# Side-chain swaps in a nanobody against the cell division protein SepF

Target, SepF from Fusobacteriaceae: MVADNNNVDIVFLKPSKFEDCVICAKYIKEDKIVNMNLSQLDDKDSRRVLDYVAGAIFITKADIVNVGNRIFCSVPVNKSFLNETDRESVRDYETEEEIIRG

Starting nanobody: EVQLVESGGGLVQPGGSLTLSCAASGFTVSDYLMAWYRQAPGKKRELVAGITTDGITYYMDSVKGRFTISRDNAKNSVYLQMNSLRAEDTAVYYCATWLVESDYTEVVWGQGTLVTVSS

This is the structural model for those sequences.
């Protein structure tokens, strides 16, 4: 049921078995933002999924970001993102100065 | 307790060679994809090479044929052999992995090792 995925920018996936890695890689190759929730996989299958999608990530030059426990997000090279979970309280003067000076 | 420590960077002339090492502690490197990234001043960090758990390797186009990623499971280490170095290879090189252990997940980075290619 993917007849209209060309209008979708972001895909949220929760693979339940290793073989679901094919769908993850498909959307990464289509330059979608792909959020992969690995919480239904054990550690071994989680690592195997990441191993499999690494090819798509490398070919498309996507960034991969950990956005929650057992959740990785692949962001296409042509998209910007900000991950505030890694930068708590590190917003620069430029960002906070913009807010303050308005 | 998870740590990646890079070493082997230095100053080298164009056409020269260096071997970077990445020693891992707190996890087993053979269980994970391992990757090398680099970041030159004023540029985005970029993926240089990766090696999967089953030994499949990936390389960015500009380093293919010149760089080789490898893993030594006995030493829990990953290496980047860099040959035919060019000025544009100058960067801080980082070892990284996408860690998934029990209820702990993280993109793990080392502190980096500087490679300078200059006459």
């Amino acid at each position: 049921m993917v007849a209209d995925n060309n209008n979708v920018d972001i895909v949220f996936l929760k693979p339940s078995k290793f073989e679901d890695c094919v769908i993850c890689a498909k959307y990464i190759k289509e330059d979608k933002i792909v959020n992969m929730n690995l919480s239904q996989l054990d550690d071994k299958d989680s690592r195997r999924v990441l191993d499999y999608v690494a090819g798509a990530i490398f070919i498309t030059k996507a960034d991969i970001v950990n956005v929650g426990n057992r959740i990785f997000c692949s962001v296409p090279v042509n998209k910007s993102f900000l991950n505030e979970t890694d930068r708590e309280s590190v917003r620069d003067y430029e960002t906070e100065e913009e807010i303050i000076r308005g | 307790e998870v740590q990646l420590v890079e070493s082997g960077g230095g100053l080298v002339q164009p056409g020269g060679s260096l071997t970077l090492s990445c020693a891992a502690s707190g996890f087993t490197v053979s269980d994970y994809l391992m990757a090398w990234y680099r970041q030159a001043p004023g540029k985005k960090r970029e993926l240089v090479a990766g090696i999967t758990t089953d030994g499949i390797t990936y390389y960015m186009d500009s380093v293919k044929g010149r760089f080789t990623i490898s893993r030594d499971n006995a030493k829990n280490s990953v290496y980047l052999q860099m040959n035919s170095l060019r000025a544009e290879d100058t960067a801080v090189y980082y070892c990284a992995t996408w860690l998934v252990e029990s209820d702990y997940t993280e993109v793990v980075w080392g502190q980096g090792t500087l490679v300078t290619v200059s006459s």

The site comprised a SepF helix, running through Asp43, Arg47, Asp51 and Phe58, and the neighbouring strands and loop. The nanobody's CDR1 and CDR2 lay against the helix, while CDR3 covered a hydrophobic patch formed by target Leu50, Ala54, Ile57, Ile64 and Phe72. All structures and binding effects described here were predicted by computation, not measured.

Residues are numbered sequentially along each chain, not by an antibody scheme. Every swap was made in the nanobody, and the parent sequence means the best design at that step.

## 1. Phenylalanine in place of Leu99

This CDR3 swap left the nanobody a far weaker predicted binder. Leu99 had only grazed target Phe72, yet the variant could not be placed reliably on SepF. The contacts did not explain the loss, although the larger ring may have disturbed the loop's shape.

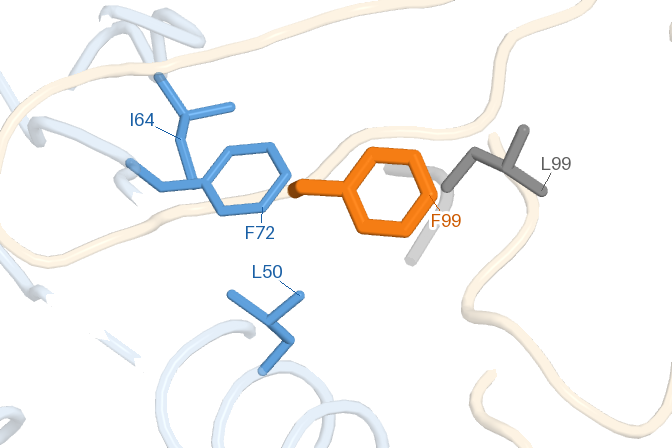
Phenylalanine (orange) in place of Leu99 (gray), overlaid on the parent pose, with target Leu50, Ile64 and Phe72 (blue). These views use one predicted model apiece and draw its polar contacts as dashes; the description keeps to bonds found in a majority of the models.

## 2. Glycine in place of Ser102

Binding was modelled for this CDR3 swap, which helped and was carried forward. Gly102 kept serine's backbone hydrogen bond to target Asp43 and added one to target Arg70. Glycine permits backbone angles that other residues disfavor, which may have let the loop settle closer.

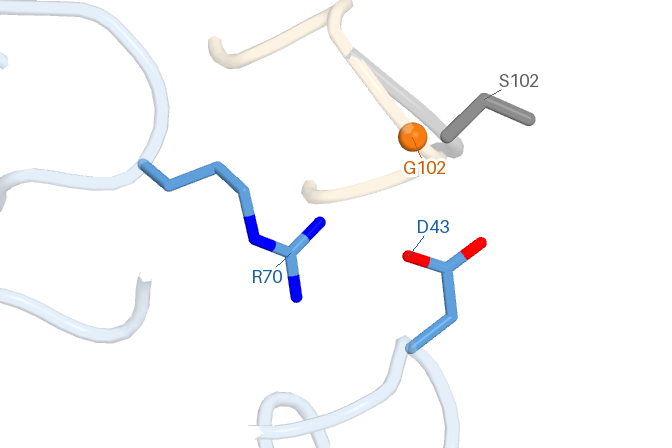
Glycine in place of Ser102, with target Asp43 and Arg70.

## 3. Asparagine in place of Tyr32, glutamate in place of Val100

Predicted binding by this variant trailed far behind that of the parent sequence. Tyr32 in CDR1 had packed against and hydrogen-bonded to target Arg47, while Val100 in CDR3 had rested on target Ser46 and Arg70. No reliable pose emerged afterwards. Lost packing or a new carboxylate near target Asp43 could have been responsible, but the swaps were not separated.

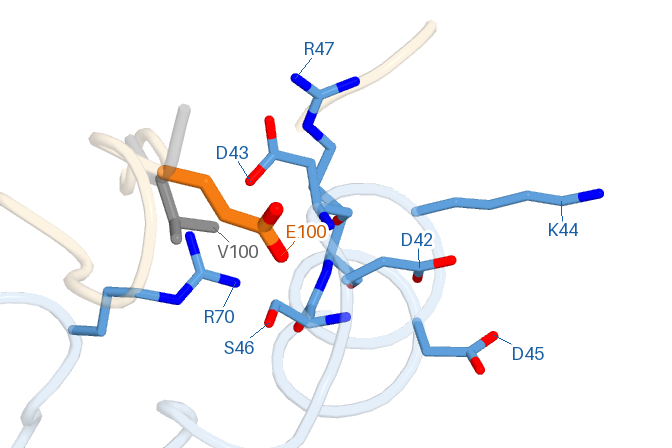
Glutamate in place of Val100, overlaid on the parent pose, with target Asp43, Ser46, Arg47 and Arg70.

## 4. Phenylalanine in place of Leu33, serine in place of Thr105

Carrying both swaps, the nanobody was predicted to bind better, and both were retained. In CDR1, Leu33 had only skimmed the helix, whereas Phe33 packed against target Ala54, whose small side chain plausibly left room for a ring. In CDR3, Ser105 kept threonine's contacts with target Phe72 and the Arg70 backbone, but traded a hydrogen bond to target Asn69 for bonds to Asn66 and the Gly68 backbone. Neither swap could be credited alone.

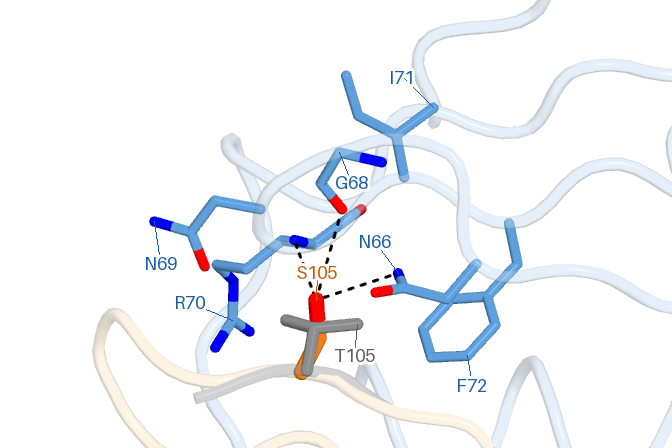
Serine in place of Thr105, with target Asn66, Gly68, Asn69, Arg70 and Phe72.

## 5. Phenylalanine in place of Tyr32

The computed effect on affinity was beneficial, and the swap joined the parent sequence. Removing the hydroxyl cost a hydrogen bond to target Arg47, but the ring stayed against that arginine, which gained a salt bridge with binder Glu101. Binder Val100 also gained contact with target Phe72. Packing apparently mattered more here than the hydroxyl.

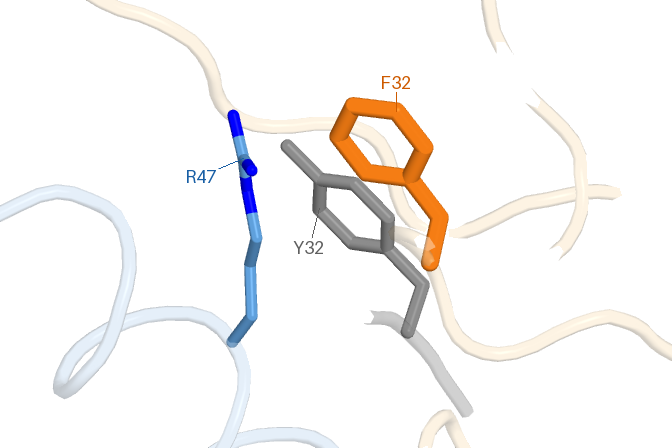
Phenylalanine in place of Tyr32, with target Arg47.

## 6. Glutamate in place of Thr53

This CDR2 swap yielded a weaker predicted binder. Thr53 had packed against target Asp51 and made both side-chain and backbone hydrogen bonds to it. Glu53 kept only the backbone bond and brought a negative charge close to the aspartate, probably replacing attraction with repulsion.

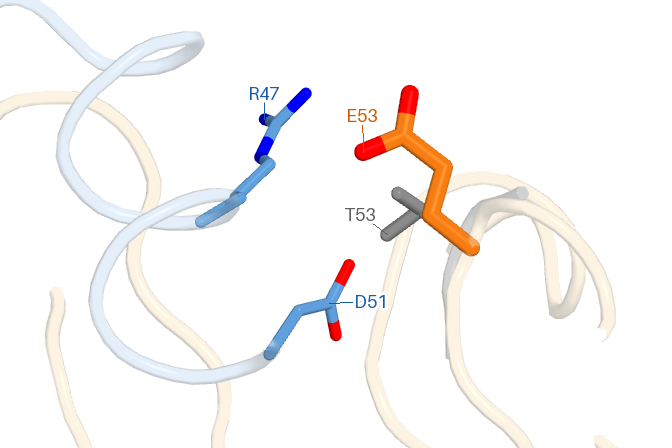
Glutamate in place of Thr53, with target Arg47 and Asp51.

## 7. Threonine in place of Asp31, arginine in place of Glu101

When modelled, this pair neither helped nor hurt binding, and it was not retained. Thr31 packed against target Arg47, which Asp31 had scarcely reached. Arg101 lost glutamate's salt bridge to the same arginine and made only glancing contacts. The effects may have cancelled, or both may have been small.

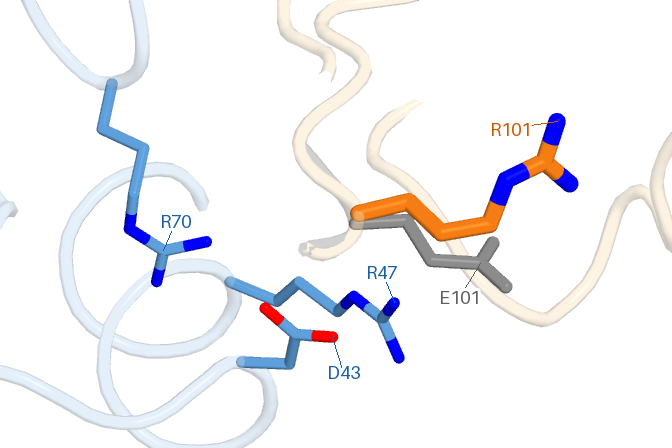
Arginine in place of Glu101, with target Asp43, Arg47 and Arg70.

## 8. Valine in place of Tyr59

Predicted binding by this CDR2 variant resembled that of the parent sequence, which was kept. Both side chains merely brushed target Phe58. Neighbouring binder Tyr58 lost contact with target Ala54 at no evident cost.

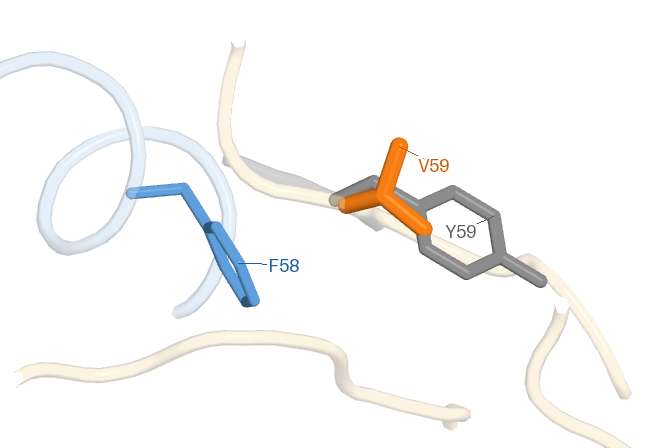
Valine in place of Tyr59, with target Phe58.

## 9. Phenylalanine in place of Trp98

With this CDR3 swap, the nanobody was predicted to bind worse than the parent sequence. Trp98 had spanned target Leu50, Ala54, Ile57 and Ile64, whereas Phe98 reached only Leu50 and Ile64. Binder Tyr58 and Val100 also lost some packing. The smaller ring seemingly left the hydrophobic patch underfilled.

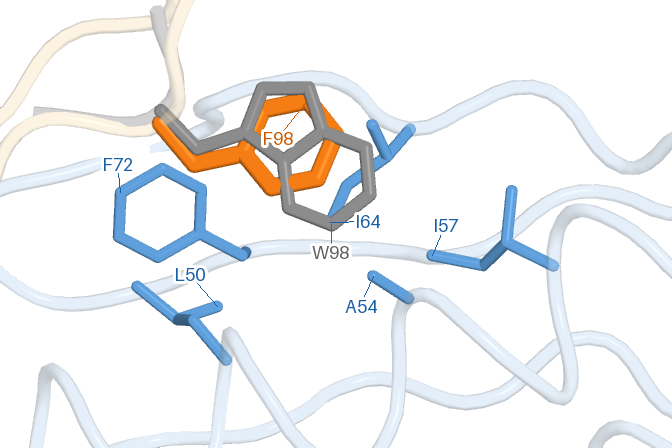
Phenylalanine in place of Trp98, with target Leu50, Ala54, Ile57, Ile64 and Phe72.

## 10. Valine in place of Phe32, lysine in place of Tyr58

No effect on affinity was predicted for this pair, and the parent sequence stood. Val32 still lay against target Arg47, and Lys58 preserved the contacts with target Ala54, Gly55 and Phe58, presumably through its aliphatic stem. Target Arg47 lost its salt bridge with binder Glu101 but gained a backbone hydrogen bond with binder Asp31. In this combination, neither ring appeared essential.

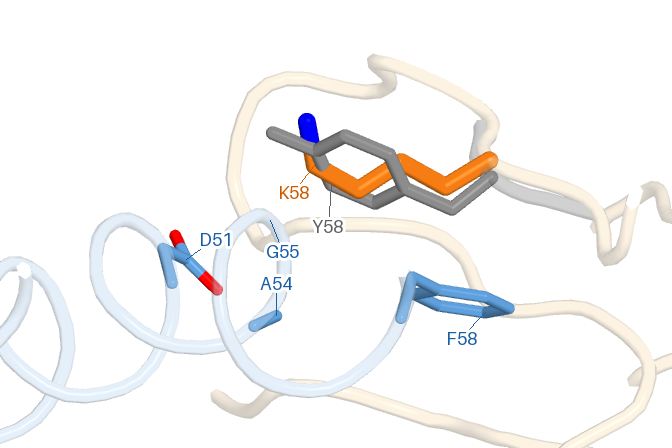
Lysine in place of Tyr58, with target Asp51, Ala54, Gly55 and Phe58.

## 11. Glutamate in place of Tyr59

This swap left an equally good predicted binder and was not adopted. Like tyrosine, glutamate hardly met target Phe58, and binder Tyr58 again lost contact with target Ala54. The position seemed peripheral enough to accept a charge.

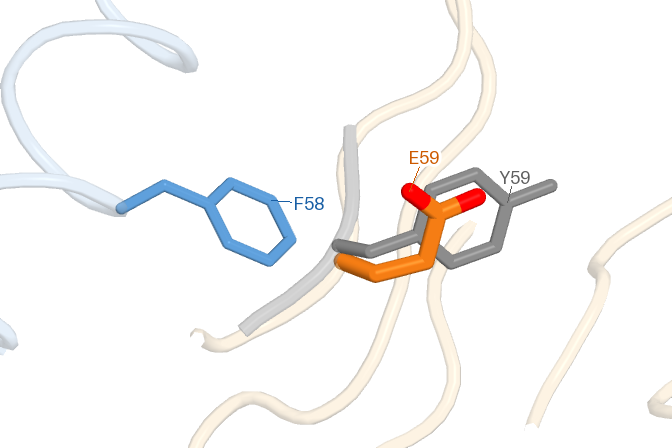
Glutamate in place of Tyr59, with target Phe58.

## 12. Histidine in place of Phe33, asparagine in place of Tyr59

Binding was computed for this pair, which hurt it severely. His33 touched target Asp51 as well as Ala54, while Asn59 remained marginal. The pose shifted, binder Tyr58 came away from target Ala54 and Gly55, and binder Lys44 lost a salt bridge with target Asp63. Given the tolerance at position 59, the more polar ring at position 33 was the likelier cause, although it was not tested alone.

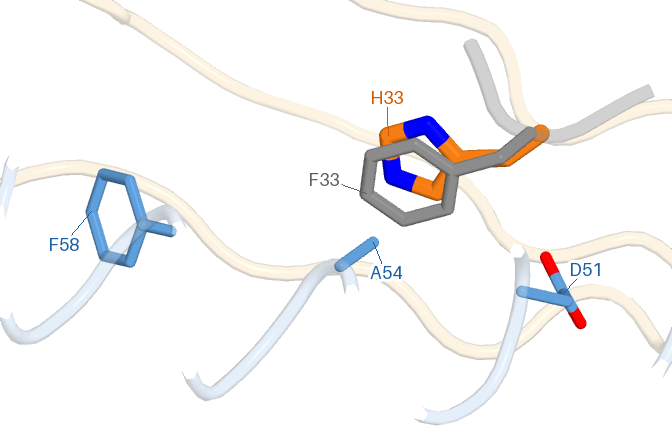
Histidine in place of Phe33, with target Asp51, Ala54 and Phe58.

## 13. Methionine in place of Tyr59

Modelled binding by this variant roughly matched that of the parent sequence, which stayed unchanged. Methionine, though flexible and hydrophobic, made the same faint contact with target Phe58 as tyrosine had.

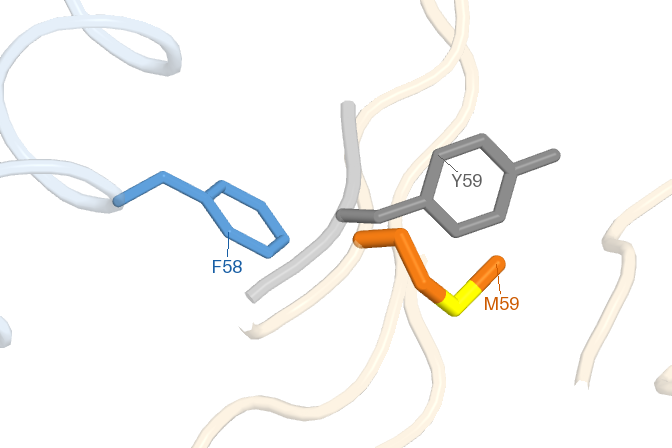
Methionine in place of Tyr59, with target Phe58.

## 14. Methionine in place of Glu106

Carrying this CDR3 swap, the nanobody was expected to bind like the parent sequence, and the swap was set aside. Both residues only skirted target Asn66 and Phe72, suggesting that neither charge nor hydrophobicity counted for much here.

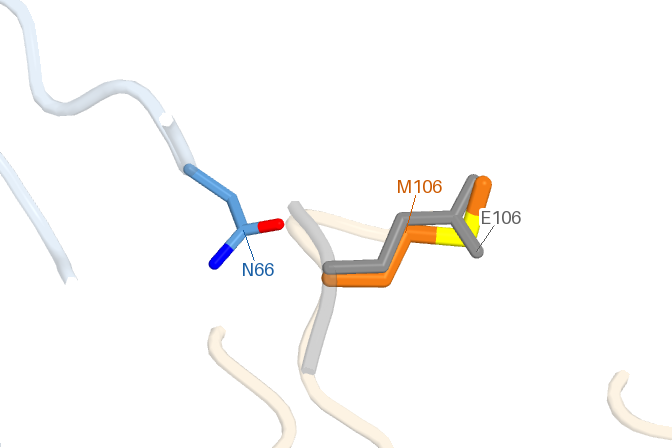
Methionine in place of Glu106, with target Asn66.

## 15. Glutamate in place of Asp31

The predicted effect on affinity was negligible, and Asp31 was kept. The longer side chain turned a slight contact with target Arg47 into a salt bridge, while the bridge between binder Lys44 and target Asp63 disappeared. These changes may have offset each other, and solvent-exposed ion pairs often contribute little.

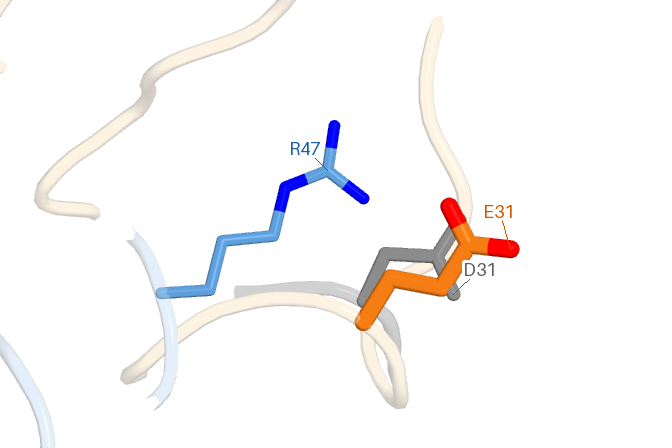
Glutamate in place of Asp31, with target Arg47.

## 16. Arginine in place of Tyr58

This swap gave a comparable predicted binder and was not carried forward. Arg58 retained packing against target Gly55 and Phe58 but not Ala54. As with lysine, a long side chain apparently stood in adequately for the ring.

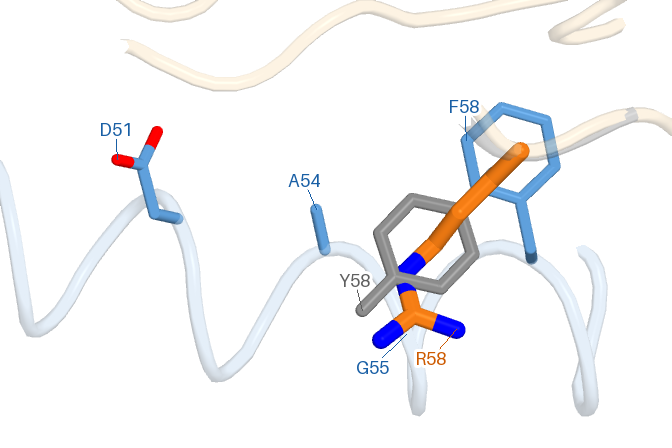
Arginine in place of Tyr58, with target Asp51, Ala54, Gly55 and Phe58.

## 17. Serine in place of Thr53

In the model, this swap neither improved nor impaired binding, and Thr53 remained. Ser53 gave up packing against target Asp51 but kept the side-chain and backbone hydrogen bonds. Together with step 6, this suggested that the hydroxyl mattered more than the methyl group.

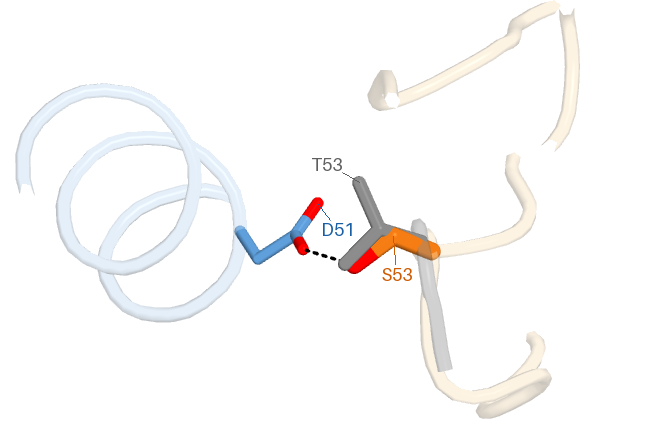
Serine in place of Thr53, with target Asp51.

## The resulting design and what SepF wants from a binder

The best design was the parent sequence established in step 5, carrying Phe32, Phe33, Gly102 and Ser105. It was predicted to bind far better than the starting nanobody, and its interface was modelled with confidence.

Final nanobody: EVQLVESGGGLVQPGGSLTLSCAASGFTVSDFFMAWYRQAPGKKRELVAGITTDGITYYMDSVKGRFTISRDNAKNSVYLQMNSLRAEDTAVYYCATWLVEGDYSEVVWGQGTLVTVSS

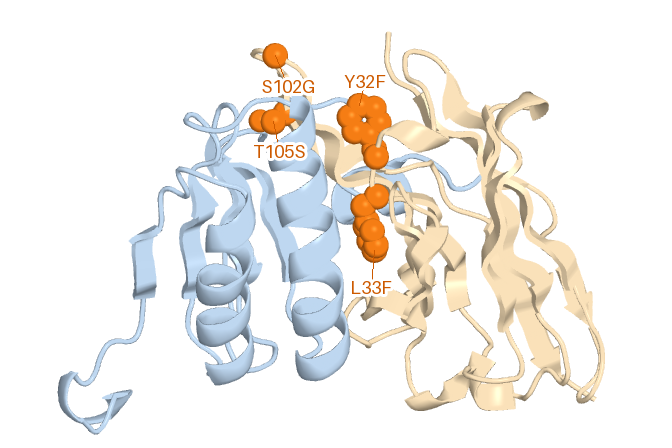
The final complex, with SepF in pale blue, the nanobody in pale orange and side chains that differ from the start as orange spheres.

In CDR3, the predictions favored the large ring of Trp98 on the target's hydrophobic patch, leucine at position 99, and Val100 and Val107 against target Phe72. They also favored glycine at position 102, for backbone bonding to target Asp43 and Arg70. Along the helix, they preferred a nonpolar side chain at binder position 32 against target Arg47 and a small hydroxyl-bearing one at position 53 beside target Asp51. Binder Phe33 on target Ala54 and binder Ser105 beside target Asn66 were favored as a pair.

Binder position 58 accepted long basic side chains that preserved packing, and positions 31, 59, 101 and 106 tolerated the swaps tried without gain. The predictions argued against an acid at position 53, a smaller ring at 98 and phenylalanine at 99. They strongly disfavored the paired swaps that put more polar residues at positions 32 and 100, or at 33 and 59.